Tuning a minibinder against a Diacronema lutheri ferroxidase

The target, a ferroxidase from Diacronema lutheri (possibly one domain of it): MLLARLTSHAVRAPRGAGRARLLAAGSTGADGTSAGELEMHKYHAVANRTLESLQERMEAMIDEGDDDGSDVDFSGDVLNLTLSGHGTFVLNKQAPNKQIWLSSPVSGPQRYDLDVGCLDWLNTRDGAPLGAVLSRDIAQLTKREVRFDVRQAVEDAWRS

The starting design, a 63-residue minibinder: PESLEEVFEEFLRGQLKQVRAIIRQWEDNPGESREKMIRWLREDLSDFVEDFEEYLEKYLEAA

This is the structural model for those sequences.
Amino acid sequence: MLLARLTSHAVRAPRGAGRARLLAAGSTGADGTSAGELEMHKYHAVANRTLESLQERMEAMIDEGDDDGSDVDFSGDVLNLTLSGHGTFVLNKQAPNKQIWLSSPVSGPQRYDLDVGCLDWLNTRDGAPLGAVLSRDIAQLTKREVRFDVRQAVEDAWRS
Amino acid sequence: PESLEEVFEEFLRGQLKQVRAIIRQWEDNPGESREKMIRWLREDLSDFVEDFEEYLEKYLEAA
């Protein structure tokens, strides 16, 4: 399906509304996806593919930059990106609420819901896409422009 | 279908990972503002409470 149909995902929960609205709004599944619930096996498939995609991009970034002190480690459900001299990004799966959690040395702790309407991970506070936040924060630290758009990985895993 | 206790333990494990990341950032950057670290810890704790409250509400509704 064309990405143009995802423009409705721009409707974000207001900052003061909290994250519960995104999970409750999961009722957009017209085909009988239970009210606001993403199946656990689908969550794991999408979240795993997302973190694997991020790992690949991060490894490529470090290799290209010749960063001797930088490292990427994906073990269990946790992806760590250590940028020498700048800090560590930590992403982990949080299965009970079907989220990905981020700790950024730039913007702090954040939590992301999978939006089934636009097939992307969106920040629970302001709706910002996970990939955009990573690109922004990494550019702030390193001055490098690296894209971390995970939509294709999410879409591929979702449709599998 | 996990018990409520098992789910709460998993929330705590996730919370611990977030707190460890925040503390690691502060230890690796000793010039970091103490106020910033405290604010991040407070924000993360607030998120934790909201996440667990939301889960608990759904759990009780399904029971």

The site spans the target's strand residues Val78, Thr88, Val90, Asn92, Gln94 and Trp101, a helical stretch at Pro96 and Asn97, and a loop from Ser104 to Gly108 leading into Pro109. The target's Arg19, Arg111 and Arg125 add positive charge. The binder meets this surface with two helices. Residues numbered above 63 are always the target's, and lower ones are the binder's unless stated otherwise.

Every structure here is a computer prediction, and each effect is judged from the predicted interface rather than measured. Each candidate is built on and compared with the reference, the best design so far.

1. R24H replaces a first-helix arginine that only grazes the target's Asn80 and Thr88. The candidate ranks about level with the starting design, which remains the reference. His24 finds no lasting contact, and Asp51 loses its salt bridge to the target's Arg19. Position 24 seems too peripheral to matter much.

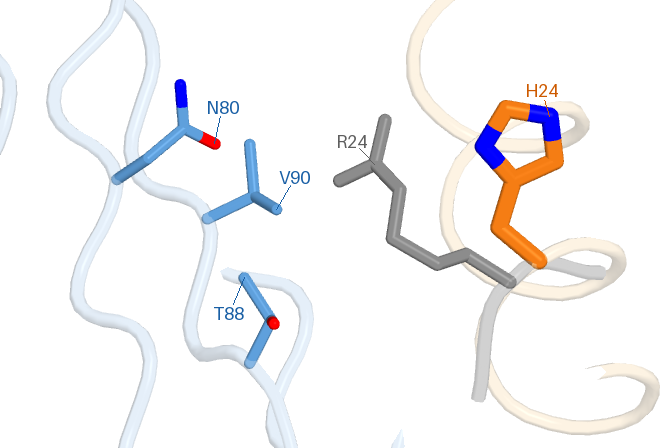
R24H near the target's Asn80, Thr88 and Val90, with the old side chain in gray, the new one in orange and target residues in blue. In every panel, a dashed line is a polar contact in that particular model; the discussion ignores those that don't recur across predictions.

2. G14L/D47E changes a glycine lying just within reach of Gln94 and Trp101, and an aspartate that rests on Arg111 and forms a salt bridge with Arg125. The pair is expected to hurt and is dropped. The model cannot place this binder reliably. Leucine may crowd a spot where glycine left room, but the longer acid could also be responsible.

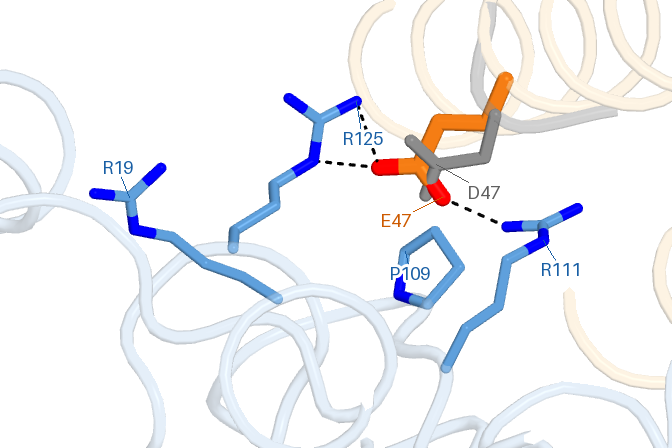
D47E with the target's Arg19, Pro109, Arg111 and Arg125.

3. W40D/F48H/E54D/K58A alters the second helix. Trp40 lies along the target from Pro105 to Pro109, Phe48 brushes Arg111, Glu54 brushes the target's Arg19 and Ala20, and Lys58 has no regular partner. The calculation disfavors this candidate, and no trustworthy binding mode emerges. Losing the broad tryptophan ring is a plausible cause, though it cannot be separated from the other mutations.

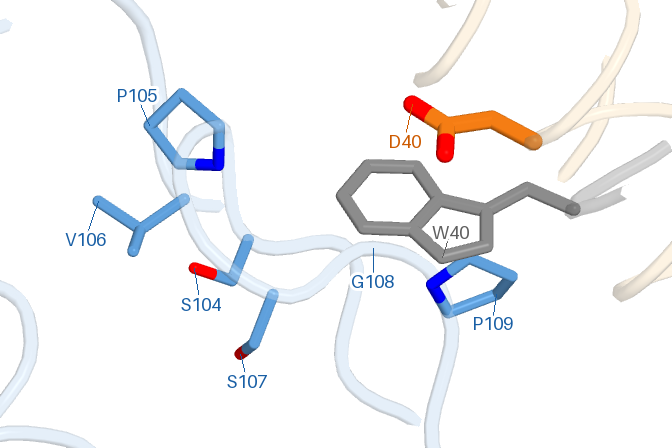
W40D beside the target's Ser104 through Pro109.

4. F11Y/E54D adds a hydroxyl to the ring that sits against Pro96 and Asn97, and shortens the acid near the target's Arg19. By the model, this candidate is less likely to bind, so the reference stands. Its placement is too uncertain for contacts to explain why such conservative mutations cost anything.

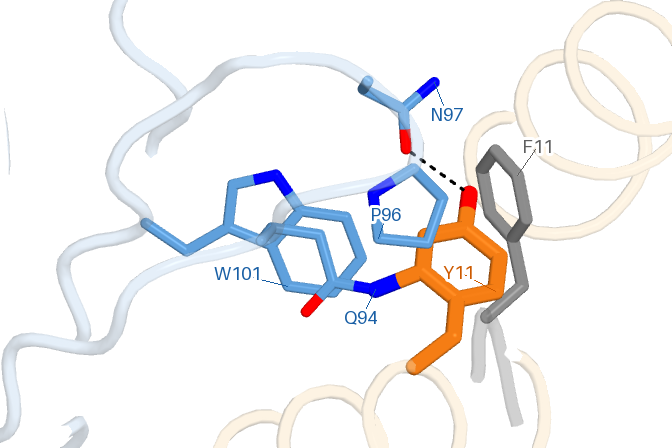
F11Y among the target's Gln94, Pro96, Asn97 and Trp101.

5. I22V/D47I trims the isoleucine touching Pro109 and removes the charge that pairs with Arg125. The prediction is essentially unchanged, and neither mutation is kept. Val22 only skims Ser103, while Ile47 still leans on Arg111 without the salt bridge. Along the first helix, new hydrogen bonds to Asn92 and Thr88 replace others, perhaps offsetting the losses.

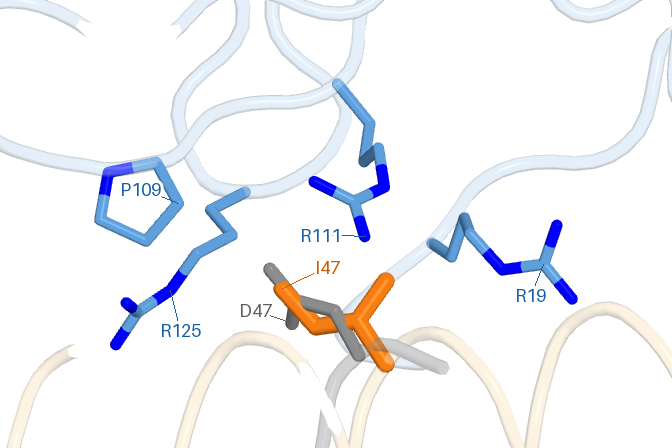
D47I with the target's Arg19, Pro109, Arg111 and Arg125.

6. K17I/E43I puts isoleucine in place of a lysine lying on Val78 and Asn92 and a glutamate paired with Arg125. Together they are predicted to stabilize the complex, and this becomes the reference. Ile17 keeps the lysine's neighbors, Ile43 settles against Pro109, Gln18 gains a hydrogen bond to Asn92, and Tyr55 reaches Pro96. Nonpolar side chains probably suit the target's valine and proline better than charged ones, although neither mutation can be credited alone.

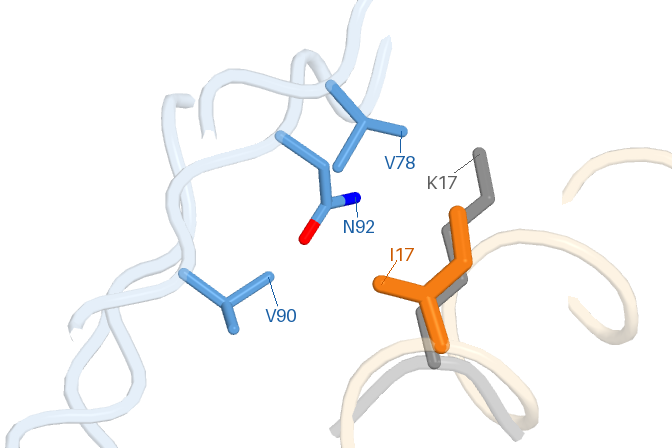
K17I facing the target's Val78, Val90 and Asn92.

7. E10Y/D44E changes a glutamate resting on Pro96 and an aspartate that touches Pro109 and holds Arg111 through both a salt bridge and a backbone hydrogen bond. The candidate ranks worse and is set aside. Tyr10 covers Ala95 and Pro96, but Val7 and Tyr55 leave that proline. Glu44 retains the salt bridge and loses the hydrogen bond. Either larger side chain may disturb the fit around it.

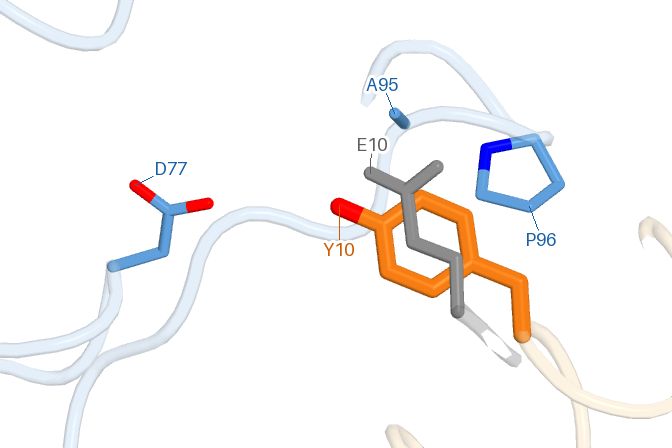
E10Y near the target's Asp77, Ala95 and Pro96.

8. F11Y, now alone, again modifies the phenylalanine against Pro96 and Asn97. It is expected neither to help nor to hurt, and Phe11 stays. Tyr11 contacts Pro96 and Trp101 and makes a backbone hydrogen bond with Gln94, while the Arg111 salt bridge passes from Asp44 to Asp47. This reference apparently accommodates the hydroxyl by trading contacts.

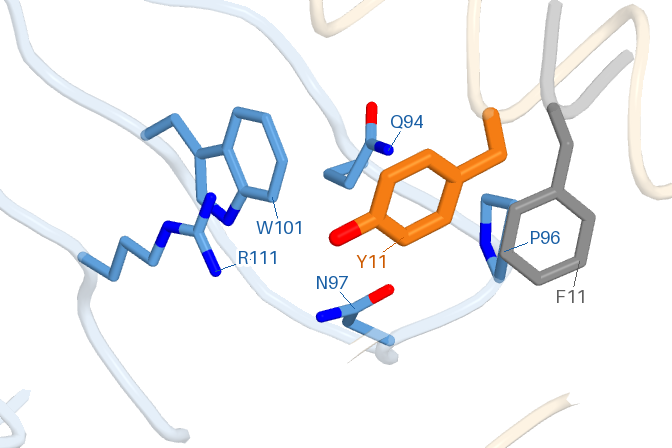
F11Y with the target's Gln94, Pro96, Asn97, Trp101 and Arg111.

9. I17V takes one carbon off the side chain on Val78 and Asn92. The calculation shows no real preference, so isoleucine is retained. Valine reaches the same target residues, suggesting that a smaller branched, nonpolar group is enough here.

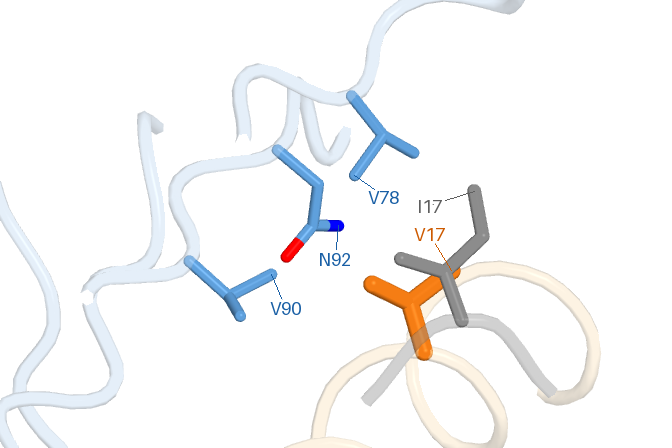
I17V against the target's Val78, Val90 and Asn92.

10. W40D/Y55H replaces the tryptophan spanning Val106 to Pro109 and the tyrosine on Pro96. This is predicted to destabilize the complex and goes no further. His55 stays on Pro96 and hydrogen-bonds to its backbone and to Asn97, but Asp40 reaches only Pro109. The uncovered loop is the likelier cost, though the two mutations are not separated.

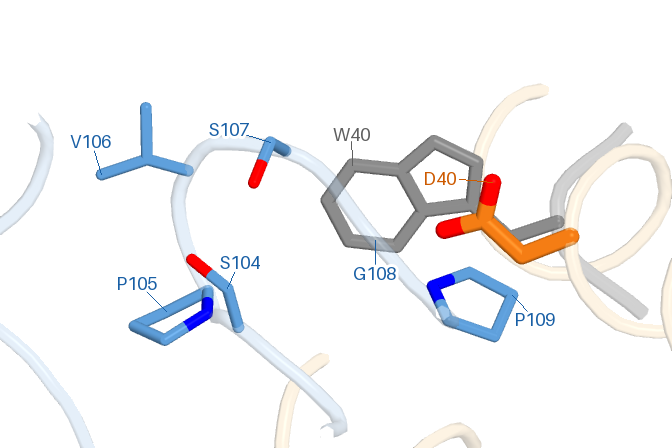
W40D alongside the target's Ser104 through Pro109.

11. F11L/Q18T/Q25N/W40D shrinks Phe11 on Pro96 and Asn97, Gln18 on Asn92 and Trp101, Gln25 on Pro105, and Trp40 on the loop. The candidate ranks about the same, leaving the reference in place. Asp40 again touches only Pro109, and Thr18 makes only light contact. However, Leu11 gains a backbone hydrogen bond with Gln94, while Asn25 and Lys36 bond to the backbones of Thr88 and Pro105, respectively. Such gains may compensate for the missing ring.

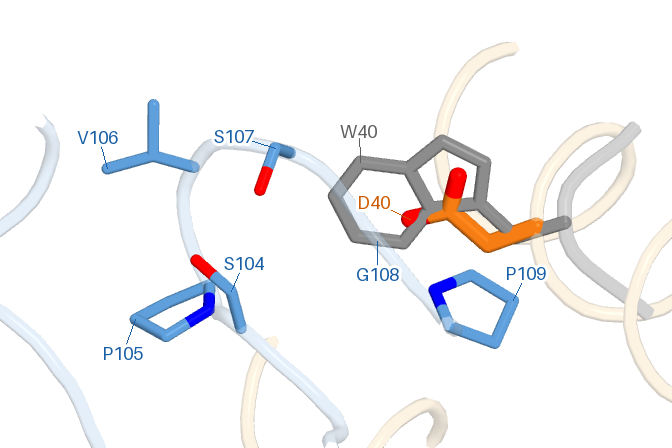
W40D and the target's loop region, Ser104 through Pro109.

12. E54D by itself shortens the glutamate at the fringe of the target's Arg19. The model finds binding about as likely as before, and the mutation is not adopted. Asp54 is just as loosely engaged. Both mutations from candidate 4 are thus tolerated singly in this reference, so that earlier result may reflect their combination or the older background.

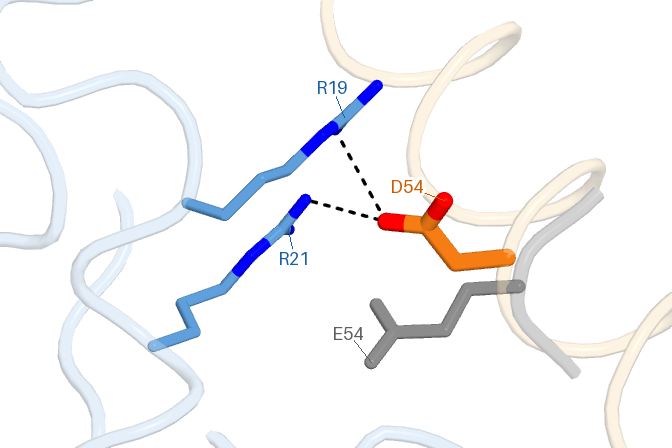
E54D near the target's Arg19 and Arg21.

13. Q25N alone shortens the glutamine lying against Pro105. It is favored by the calculation and becomes the new reference. Asn25 keeps Pro105, adds contact with Thr88 and hydrogen-bonds to that residue's backbone, as it did in candidate 11. The shorter, less flexible amide seems well placed to link strand and loop, and here the gain belongs to a single mutation.

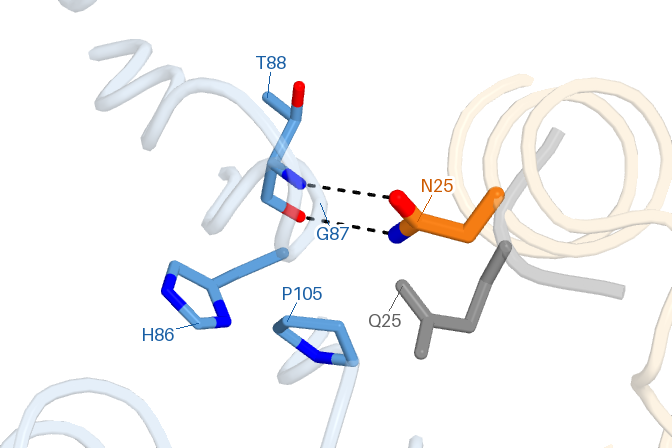
Q25N among the target's His86, Gly87, Thr88 and Pro105.

14. V7I/I17V/K36I/D44Y changes Val7, now without a steady partner, Ile17 on Val78 and Asn92, Lys36 at the edge of Pro105, and Asp44, which touches Pro109 and pairs with Arg111. The set is expected to hurt and is discarded. Val17 keeps its contacts, and neither new isoleucine engages the target. Tyr44 lies on Trp101 and Pro109 without the salt bridge, and the binder shifts, taking Trp40 off Pro105. Since I17V was neutral earlier, bulk at position 44 is a reasonable suspect.

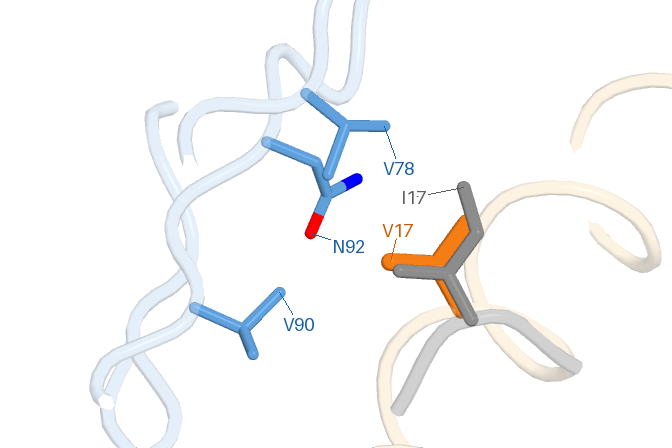
I17V next to the target's Val78, Val90 and Asn92.

15. E10R/F11A/Q18T/E54L changes Glu10 on Pro96, Phe11 on Pro96 and Asn97, Gln18 on Asn92 and Trp101, and Glu54, which now has no consistent contact. By the model, this candidate is more likely to bind, and it takes over as the reference. Arg10 and Ala11 both touch Pro96, and Ala11 makes a backbone hydrogen bond with Gln94. Thr18 sits lightly, Leu54 remains unengaged, Gln15 moves onto Trp101, and Asp51 hydrogen-bonds to Asn97. Smaller side chains at 11 and 18 may let the helix seat closer, but no mutation is isolated.

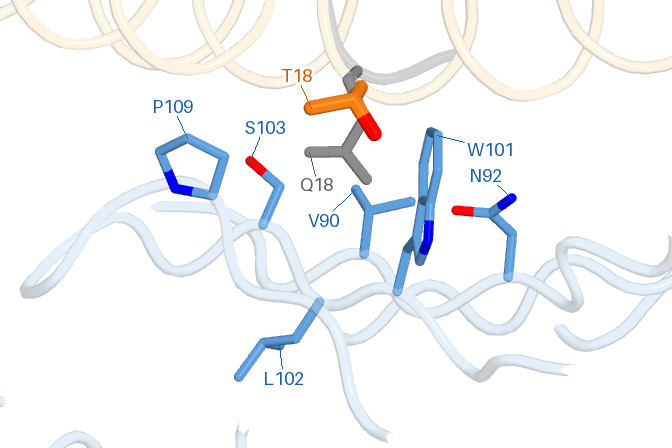
Q18T with the target's Val90, Asn92, Trp101, Leu102, Ser103 and Pro109.

16. W40F puts a smaller aromatic ring where tryptophan covers Pro105 through Pro109. The candidate ranks far worse, so Trp40 stays. Phe40 makes only a glancing contact with Pro109. Being aromatic is apparently not enough, as this reference seems to rely on tryptophan's reach across the loop.

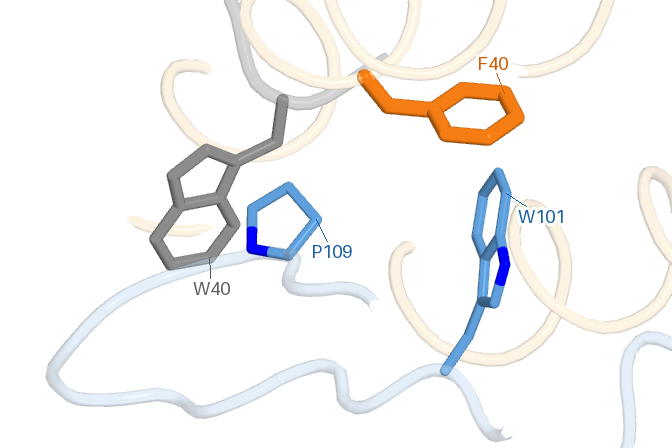
W40F with the target's Trp101 and Pro109, the old binder overlaid on the new pose.

17. W40F/F48H combines that same mutation of the loop-covering tryptophan with a change to the phenylalanine skimming Arg111. The pair is predicted to destabilize the complex severely and is not kept. The binder moves, and Phe40 reaches Ser107, Gly108 and Pro109 but misses Pro105 and Val106. His48 stays marginal. Given the previous candidate, W40F is probably sufficient to explain the drop.

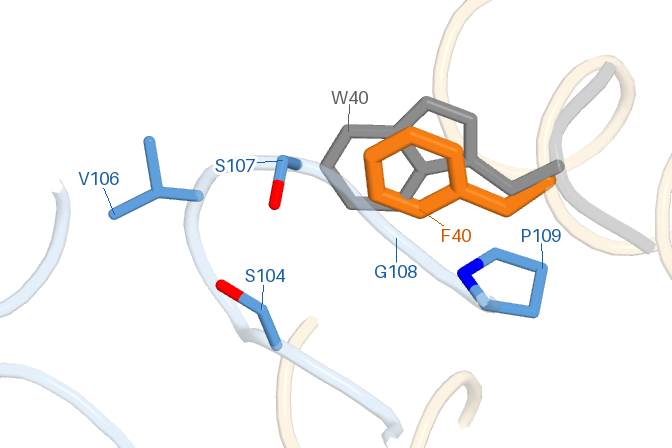
W40F with the target's Ser104 and Val106 through Pro109, the old binder overlaid on the new pose.

18. K36Q removes the charge from a lysine that only brushes Pro105. The expected effect is negligible, and the reference is unchanged. Gln36 makes no lasting contact, consistent with a position at the rim.

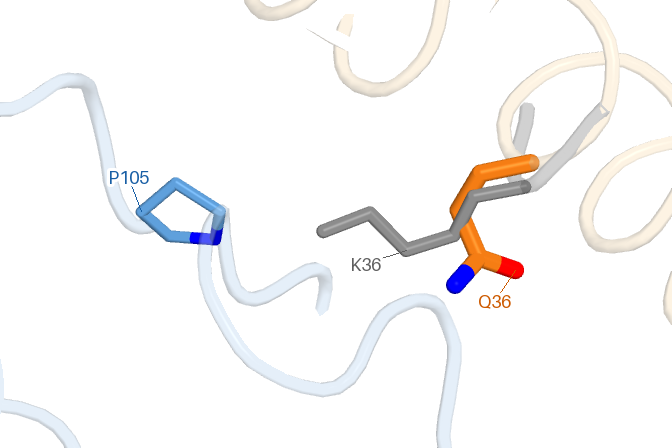
K36Q near the target's Pro105.

The best design is candidate 15, which carries E10R/F11A/K17I/Q18T/Q25N/E43I/E54L. It ranks far better than the start, and its interface is modelled with confidence.

Its sequence: PESLEEVFERALRGQLITVRAIIRNWEDNPGESREKMIRWLRIDLSDFVEDFELYLEKYLEAA

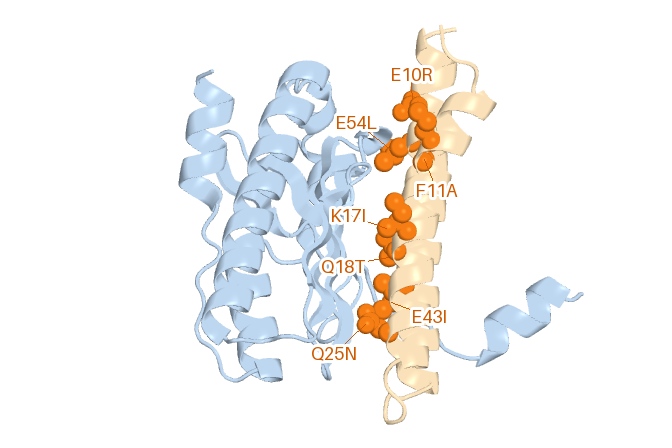
The final complex, with the target in pale blue, the binder in pale orange and side chains that differ from the start as orange spheres.

For this target, the predictions favor tryptophan at binder position 40 to cover Pro105 through Pro109, and asparagine at 25 to join Pro105 with the Thr88 backbone. Position 17 suits a branched nonpolar residue over Val78 and Asn92, with Ala21 on Val90 and Ile22 on Pro109 nearby. Arg10, Ala11 and Tyr55 gather around Pro96, and Gln15 meets Trp101 and Arg111. Small residues at 11 and 18 and isoleucine at 43 are favored, though only as parts of combinations.

The target's arginines are met by acids in the final model. Asp51 pairs with the target's Arg19 and Arg111, and Asp47 with Arg125, although that bridge appears more negotiable. Positions 24, 36 and 54 seem to have some freedom.

The calculations argue most strongly against shrinking Trp40, even to phenylalanine, a kind of loss offset only once, alongside several other mutations. More tentatively, they disfavor enlarging Asp44 or Gly14, both tested only in combination.